Scientist: Which surface of the target, the sulfur carrier protein ThiS from Shewanella, does this antibody Fv cover?

The target is: MITIEFNGSAENLDSNANLLQLIELKNLNPKSLALVLNDQVVPRSRWAQIECQQSDKIDIFSAVAGG

The starting heavy and light chains are: VH: QVQLVQSGAEVKKPGSSVKVSCKASGGSLIYFGISWVRQAPGQGLEWMGWIATVFGTTNYAQKFQGRVIITADESSNTAYMELNSLKSEDTAVYYCAKDNNFYLVLSPKPPEHGLDIWGQGTMVTVSS VL: DIVLTQTPLSLPVSLGDQASISCRSSQSALHSDGNTYFHWYLQKPGQSPKLLIYKVSNRASGVPDRFSGSGSGTDFTLKISRVEAEDLGVYFCSQLSSSGSITFGAGTKLELK

Colleague: It covers a partly hydrophobic sheet face around target Val36 and Phe61, bordered by Asp39 and Asp59, and continues toward the C-terminal tail. Heavy CDR3 pairs its backbone with target Ile60, Ser62 and Val64. Numbering is sequential along each chain. All structures and binding outcomes here are computed, not measured.

Scientist: Heavy Asn101 makes a backbone hydrogen bond with target Val64. Does the Asn101→Lys mutant gain or lose affinity against the incumbent, our best design so far?

Colleague: Neither; predicted affinity is conserved. Lysine keeps the bond, which needs no particular side chain. Heavy Trp50 gains contact with target Gly67 while heavy Val54 loses target Phe61. The starting design stays.

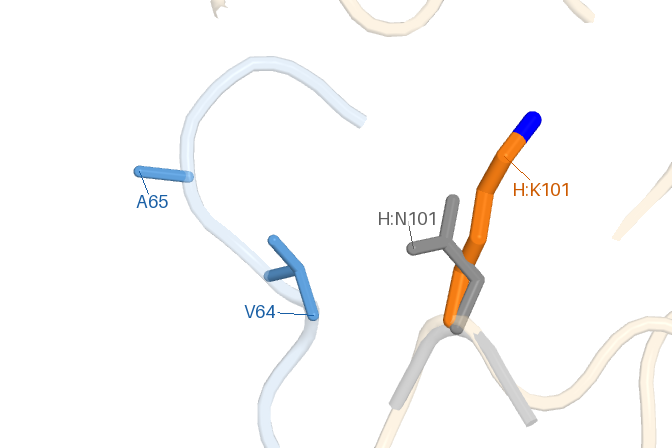
Heavy Asn101→Lys near target Val64 and Ala65, with the old side chain gray, the new one orange and target residues blue. Throughout, dashed lines are the polar contacts of just the one model drawn; the description keeps to bonds found in a majority of the models.

Scientist: Heavy Tyr103 pairs its backbone with target Ser62 and rests against Ser62 and Val64. With Tyr103→Lys, is binding predicted to drop?

Colleague: No, it is predicted to stay level. The ring's contacts go but the backbone bond survives, suggesting that the ring contributes little.

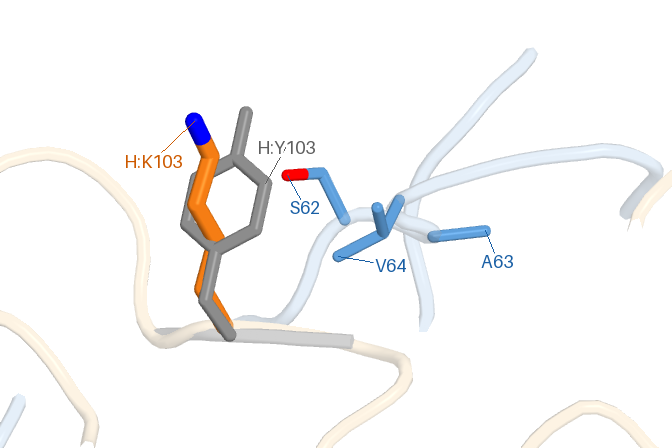
Heavy Tyr103→Lys beside target Ser62, Ala63 and Val64.

Scientist: Describe what heavy Tyr103→Asp does to predicted affinity, at that same spot by target Ser62 and Val64.

Colleague: It holds steady. Again only the backbone bond remains. Since either charge is tolerated, the backbone probably does the work here. Neither change is kept.

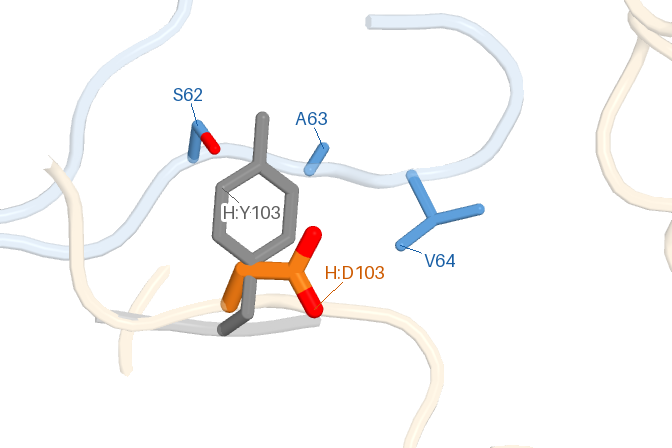
Heavy Tyr103→Asp beside target Ser62, Ala63 and Val64.

Scientist: Heavy Tyr31 lies against target Val36, Asp59 and Phe61, and hydrogen-bonds to Asp39 and Asp59. Should I prioritize Tyr31→Glu?

Colleague: No, predicted binding falls, and the mutant has no reliable placement on the target. Glutamate probably fails twice over, removing a ring from the hydrophobic patch and bringing negative charge near two aspartates.

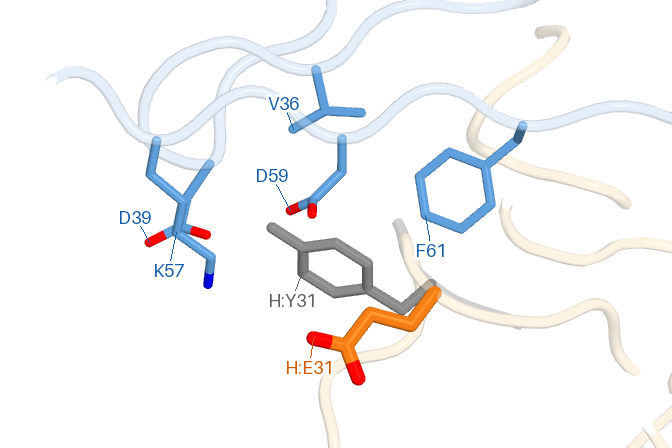
Heavy Tyr31→Glu with target Val36, Asp39, Lys57, Asp59 and Phe61.

Scientist: Take heavy Ser28→Leu, Tyr103→Val and Leu104→Tyr together. Ser28 has no steady contact, Tyr103 meets target Ser62 and Val64, and Leu104 touches target Asn7, Asp59 and Phe61. Is this mutant predicted to bind more strongly?

Colleague: Yes, it appears to, and it becomes the incumbent. Heavy Leu28 reaches target Asp39, and heavy Tyr31 now nestles against that residue too. Val103 keeps the backbone bond, and Tyr104 keeps leucine's partners. The added coverage around Asp39 may help, but this mutant alone cannot separate the changes.

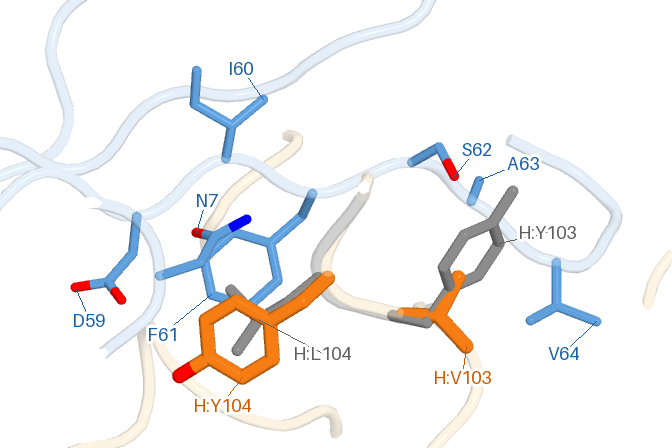
Heavy Leu104→Tyr and Tyr103→Val with target Asn7 and Asp59 through Val64.

Scientist: Now heavy Tyr31→Lys, Phe55→Asn and Tyr104→Asn. All three rings touch target Phe61. Tyr31 also bonds to target Asp39, Lys57 and Asp59, Phe55 covers Leu33, Ala34, Ser62 and Ala63, and Tyr104 meets Asn7 and Asp59. Tighter, looser or the same?

Colleague: Much looser, by prediction, with no dependable bound arrangement. Replacing three rings with polar side chains probably strips the hydrophobic face of its cover, though I cannot apportion the blame.

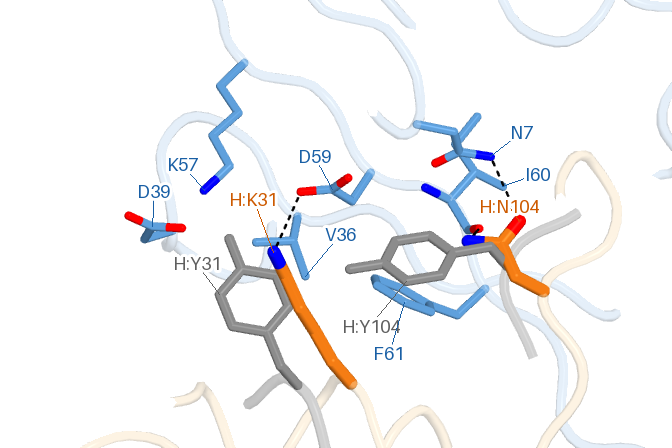
Heavy Tyr31→Lys and Tyr104→Asn with target Asn7, Val36, Asp39, Asp59 and Phe61.

Scientist: Heavy Val54 touches target Ala34 and Phe61, Val103 pairs with Ser62, and Tyr104 meets Asn7, Asp59 and Phe61. Do Val54→Pro, Val103→Lys and Tyr104→Glu together gain or lose affinity?

Colleague: They lose a great deal of predicted affinity. Pro54 retains only target Phe61, Lys103 loses the backbone bond, and both it and Glu104 merely graze the target. Lysine at 103 is tolerated alone in the starting design, so I suspect glutamate near target Asp59 or proline constraining CDR2, but neither is isolated.

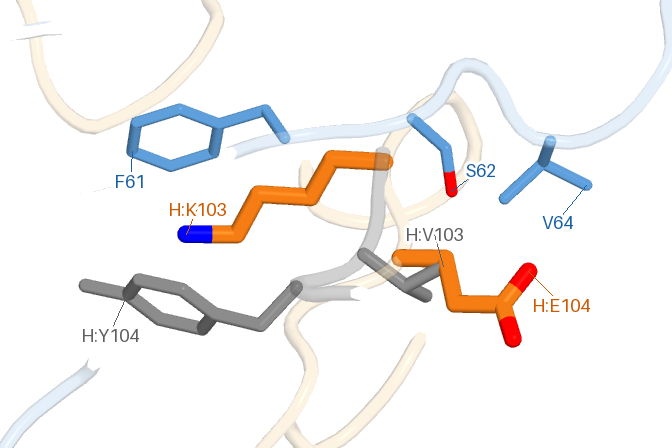
Heavy Tyr104→Glu and Val103→Lys near target Phe61, Ser62 and Val64, with the old binder laid onto the new pose.

Scientist: Assume heavy Tyr104→Ser alone, taking that ring away from target Asn7, Asp59 and Phe61. Is binding predicted to drop?

Colleague: No, it should stay level. Serine hydrogen-bonds to target Asn7, perhaps offsetting the lost packing, although heavy Phe102 also loses target Phe61. A ring seems optional here. The incumbent stands.

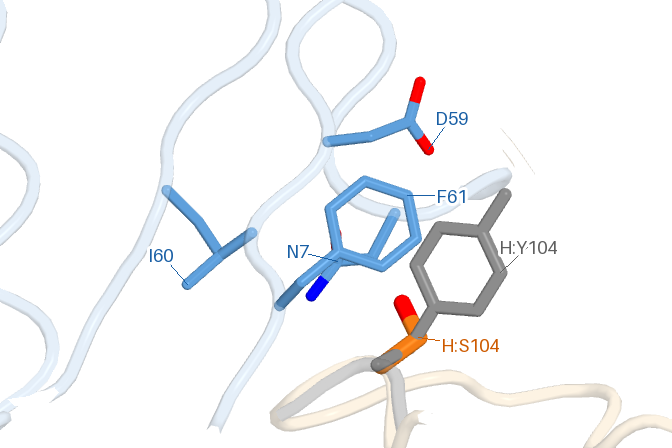
Heavy Tyr104→Ser with target Asn7, Asp59, Ile60 and Phe61.

Scientist: Heavy Thr57, in CDR2, has no steady target contact. How does predicted affinity respond to Thr57→Gly?

Colleague: It falls. Glycine makes no steady contact either, and heavy Leu106 loses touch with target Leu28. Glycine might loosen CDR2, but the contacts offer no clear explanation.

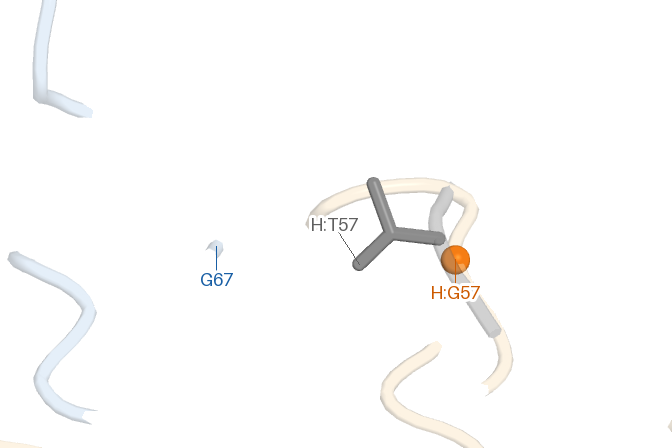
Heavy Thr57→Gly near target Gly67.

Scientist: In this incumbent, heavy Tyr31 touches target Val36 and Phe61 and bonds to Asp39, Lys57 and Asp59. Should I prioritize Tyr31→Glu on this background?

Colleague: No, predicted binding falls sharply, and again no convincing complex emerges. Target Lys57 evidently cannot make up for the lost ring and the likely repulsion from the aspartates.

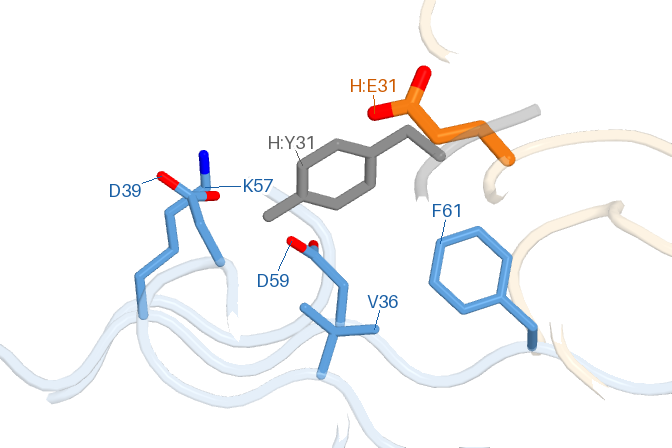
Heavy Tyr31→Glu amid target Val36, Asp39, Lys57, Asp59 and Phe61.

Scientist: Heavy Leu28 leans on target Asp39. Is the Leu28→Thr mutant predicted to bind more strongly?

Colleague: No, it appears to bind far more weakly. Threonine loses that contact, even though heavy Tyr31 gains a bond to the Asp39 backbone and light His31 reaches target Val64. The shorter side chain probably cannot span the gap, though one lost contact hardly explains so large a drop.

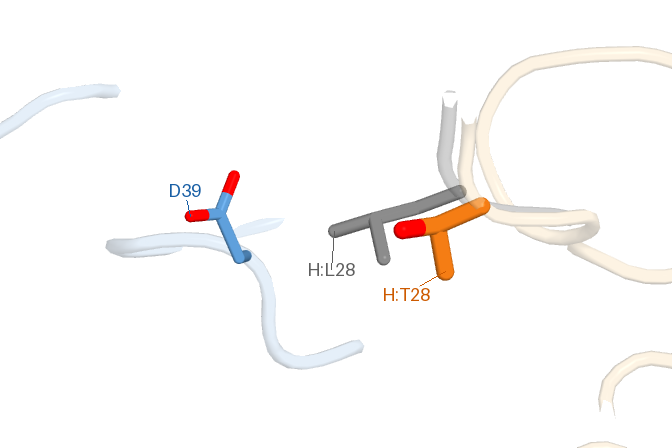
Heavy Leu28→Thr near target Asp39.

Scientist: Heavy Phe55 spreads over target Leu33, Ala34, Phe61, Ser62 and Ala63. What is the verdict on Phe55→Ile?

Colleague: Looser, as modelled. Isoleucine reaches only target Ala63. Hydrophobicity alone seems insufficient, and this patch probably needs the breadth of a ring.

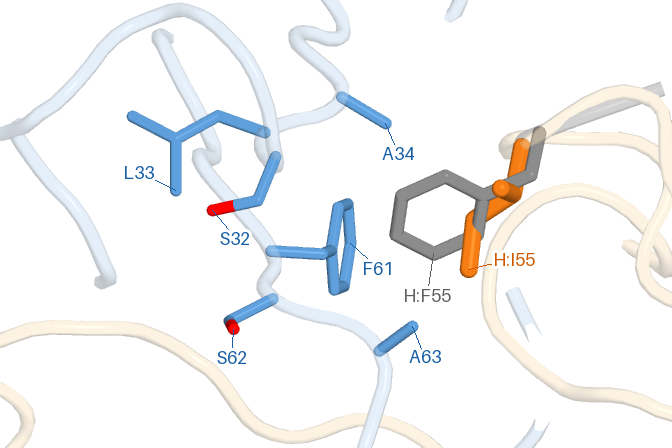
Heavy Phe55→Ile with target Leu33, Ala34, Phe61, Ser62 and Ala63.

Scientist: Back to heavy Leu28, against target Asp39. Does Leu28→Arg gain or lose affinity?

Colleague: It loses predicted affinity. Despite the opposite charges, arginine forms no steady contact, and heavy Tyr31 loses its bond to target Lys57. Taken with threonine, this suggests that leucine's nonpolar bulk fits this edge better than a polar group.

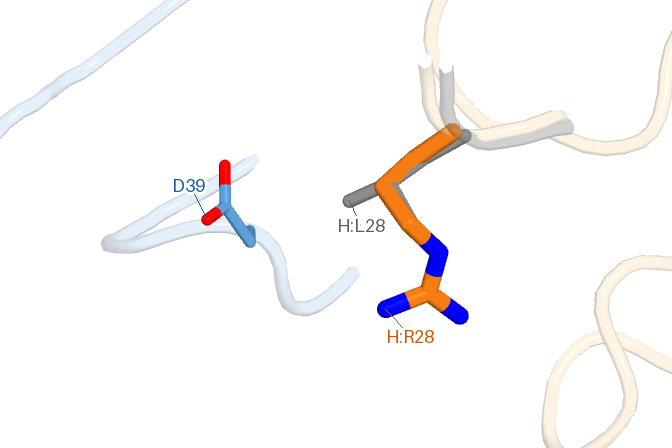
Heavy Leu28→Arg near target Asp39.

Scientist: Heavy Pro110, in CDR3, has no steady contact with the target. Suppose we introduce Pro110→Asn. Is binding predicted to drop?

Colleague: No, it is predicted to rise, and this becomes the incumbent. Asparagine has no steady contact either, so the interface does not explain the gain. Removing proline may let the long loop settle more comfortably.

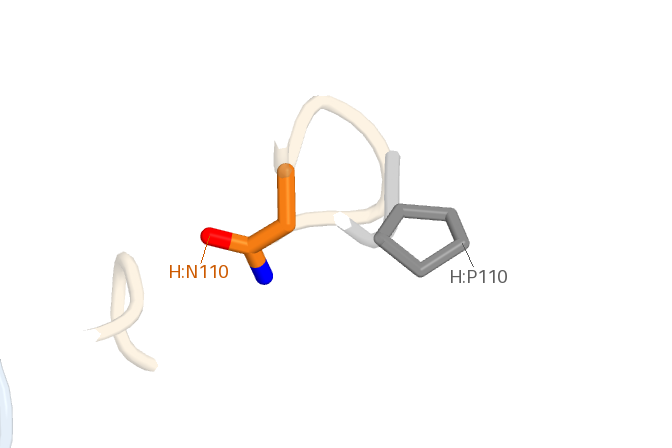
Heavy Pro110→Asn, with no target residue close enough to be drawn.

Scientist: Heavy Ile30 sits against target Val36, Asp39 and Val41. Describe the effect of Ile30→Tyr on predicted affinity.

Colleague: It falls steeply, and the mutant finds no trustworthy binding position. Tyrosine is probably too bulky for a spot that suits a compact, branched side chain.

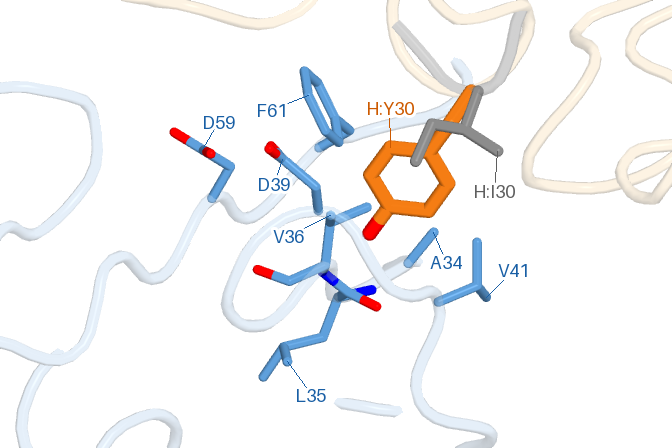
Heavy Ile30→Tyr near target Val36, Asp39 and Val41, with the mutant laid onto the earlier design's pose.

Scientist: Heavy Leu28 touches target Asp39, Val103 pairs with Ser62, and Tyr104 meets Asn7, Asp59 and Phe61. Should I prioritize Leu28→Arg, Val103→Tyr and Tyr104→Leu together?

Colleague: No, predicted binding falls. Tyr103 keeps the backbone bond and adds contacts with target Ser62, Ala63 and Val64, and Leu104 keeps the same partners, but Arg28 only brushes Asp39. Arginine alone also lowers predicted binding, making it the likeliest cause.

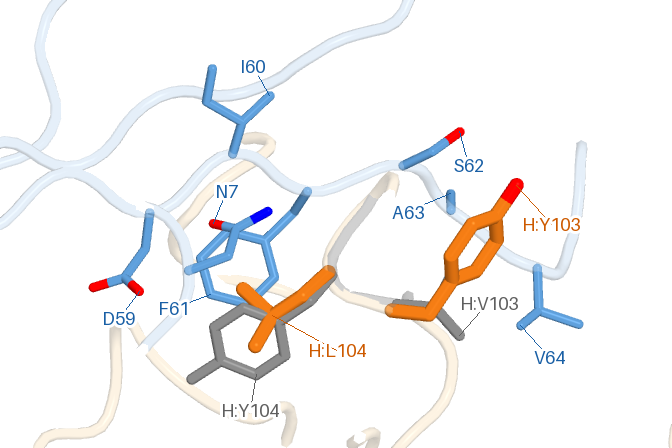
Heavy Tyr104→Leu and Val103→Tyr with target Asn7 and Asp59 through Val64.

Scientist: With heavy Tyr104 still against target Asn7, Asp59 and Phe61, is Tyr104→Arg predicted to bind more strongly?

Colleague: Yes, it appears to, and it is the new incumbent. Arginine keeps contact with target Asn7 and Phe61 and forms a salt bridge with Asp59. Heavy Leu106 gains target Phe6 and heavy His113 gains Val64, while heavy Phe55 loses Phe61. Since serine merely matches tyrosine here, the charge pairing probably supplies the gain.

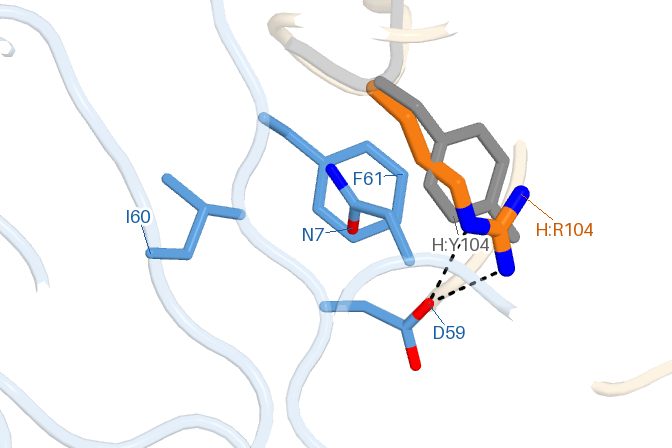
Heavy Tyr104→Arg with target Asn7, Asp59, Ile60 and Phe61.

Scientist: Light Ile102, in CDR3, has no steady target contact. Is Ile102→Val tighter, looser or the same?

Colleague: The same, by prediction. Valine also stays clear of the target, so trimming one carbon presumably matters little. The incumbent stays.

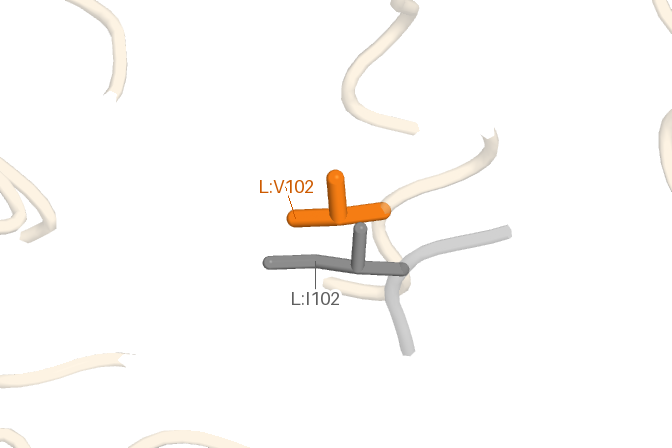
Light Ile102→Val, with no target residue close enough to be drawn.

Scientist: Which design comes out best overall?

Colleague: The one carrying heavy Ser28→Leu, Tyr103→Val, Leu104→Arg and Pro110→Asn. It is predicted to bind far better than the start, with a confidently modelled interface.

Its sequences are: VH: QVQLVQSGAEVKKPGSSVKVSCKASGGLLIYFGISWVRQAPGQGLEWMGWIATVFGTTNYAQKFQGRVIITADESSNTAYMELNSLKSEDTAVYYCAKDNNFVRVLSPKNPEHGLDIWGQGTMVTVSS VL: DIVLTQTPLSLPVSLGDQASISCRSSQSALHSDGNTYFHWYLQKPGQSPKLLIYKVSNRASGVPDRFSGSGSGTDFTLKISRVEAEDLGVYFCSQLSSSGSITFGAGTKLELK

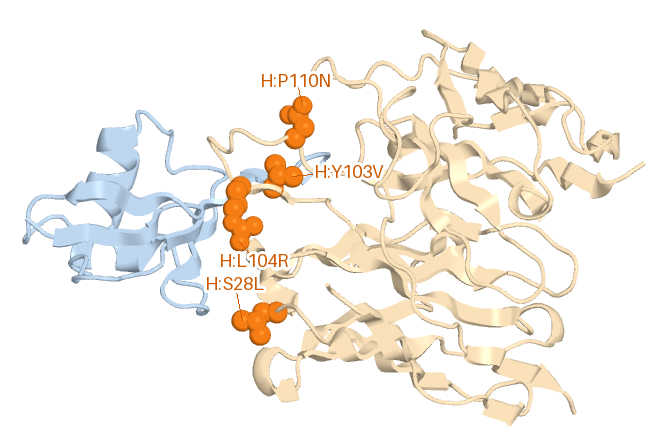
The whole final complex, with the target pale blue, the binder pale orange and side chains that differ from the start as orange spheres.

Scientist: So what does this target want from a binder?

Colleague: The predictions favor backbone pairing along the target's last strand and tail, with hydrophobic cover beside it. Heavy Asn101, Val103 and Val105 bond to target Val64, Ser62 and Ile60, and the side chains at 101 and 103 seem forgiving. Heavy Val54, Phe102, Val105 and Leu106 add nonpolar contacts, while the light chain meets target Val64 through Gly66.

They also favor heavy Tyr31, whose ring covers target Val36 and Phe61 while it bonds to polar neighbors, a broad aromatic at heavy 55, compact isoleucine at heavy 30 and leucine at heavy 28. Arginine suits heavy 104, where it reaches target Asp59, and asparagine is preferred to proline at heavy 110 for unclear reasons.

On the heavy chain, they argue against glutamate at 31 and possibly 104, a bulky ring at 30, isoleucine at 55, glycine at 57, and threonine or arginine at 28. A positive charge near a target aspartate is predicted to help only where the side chain can actually form the pair.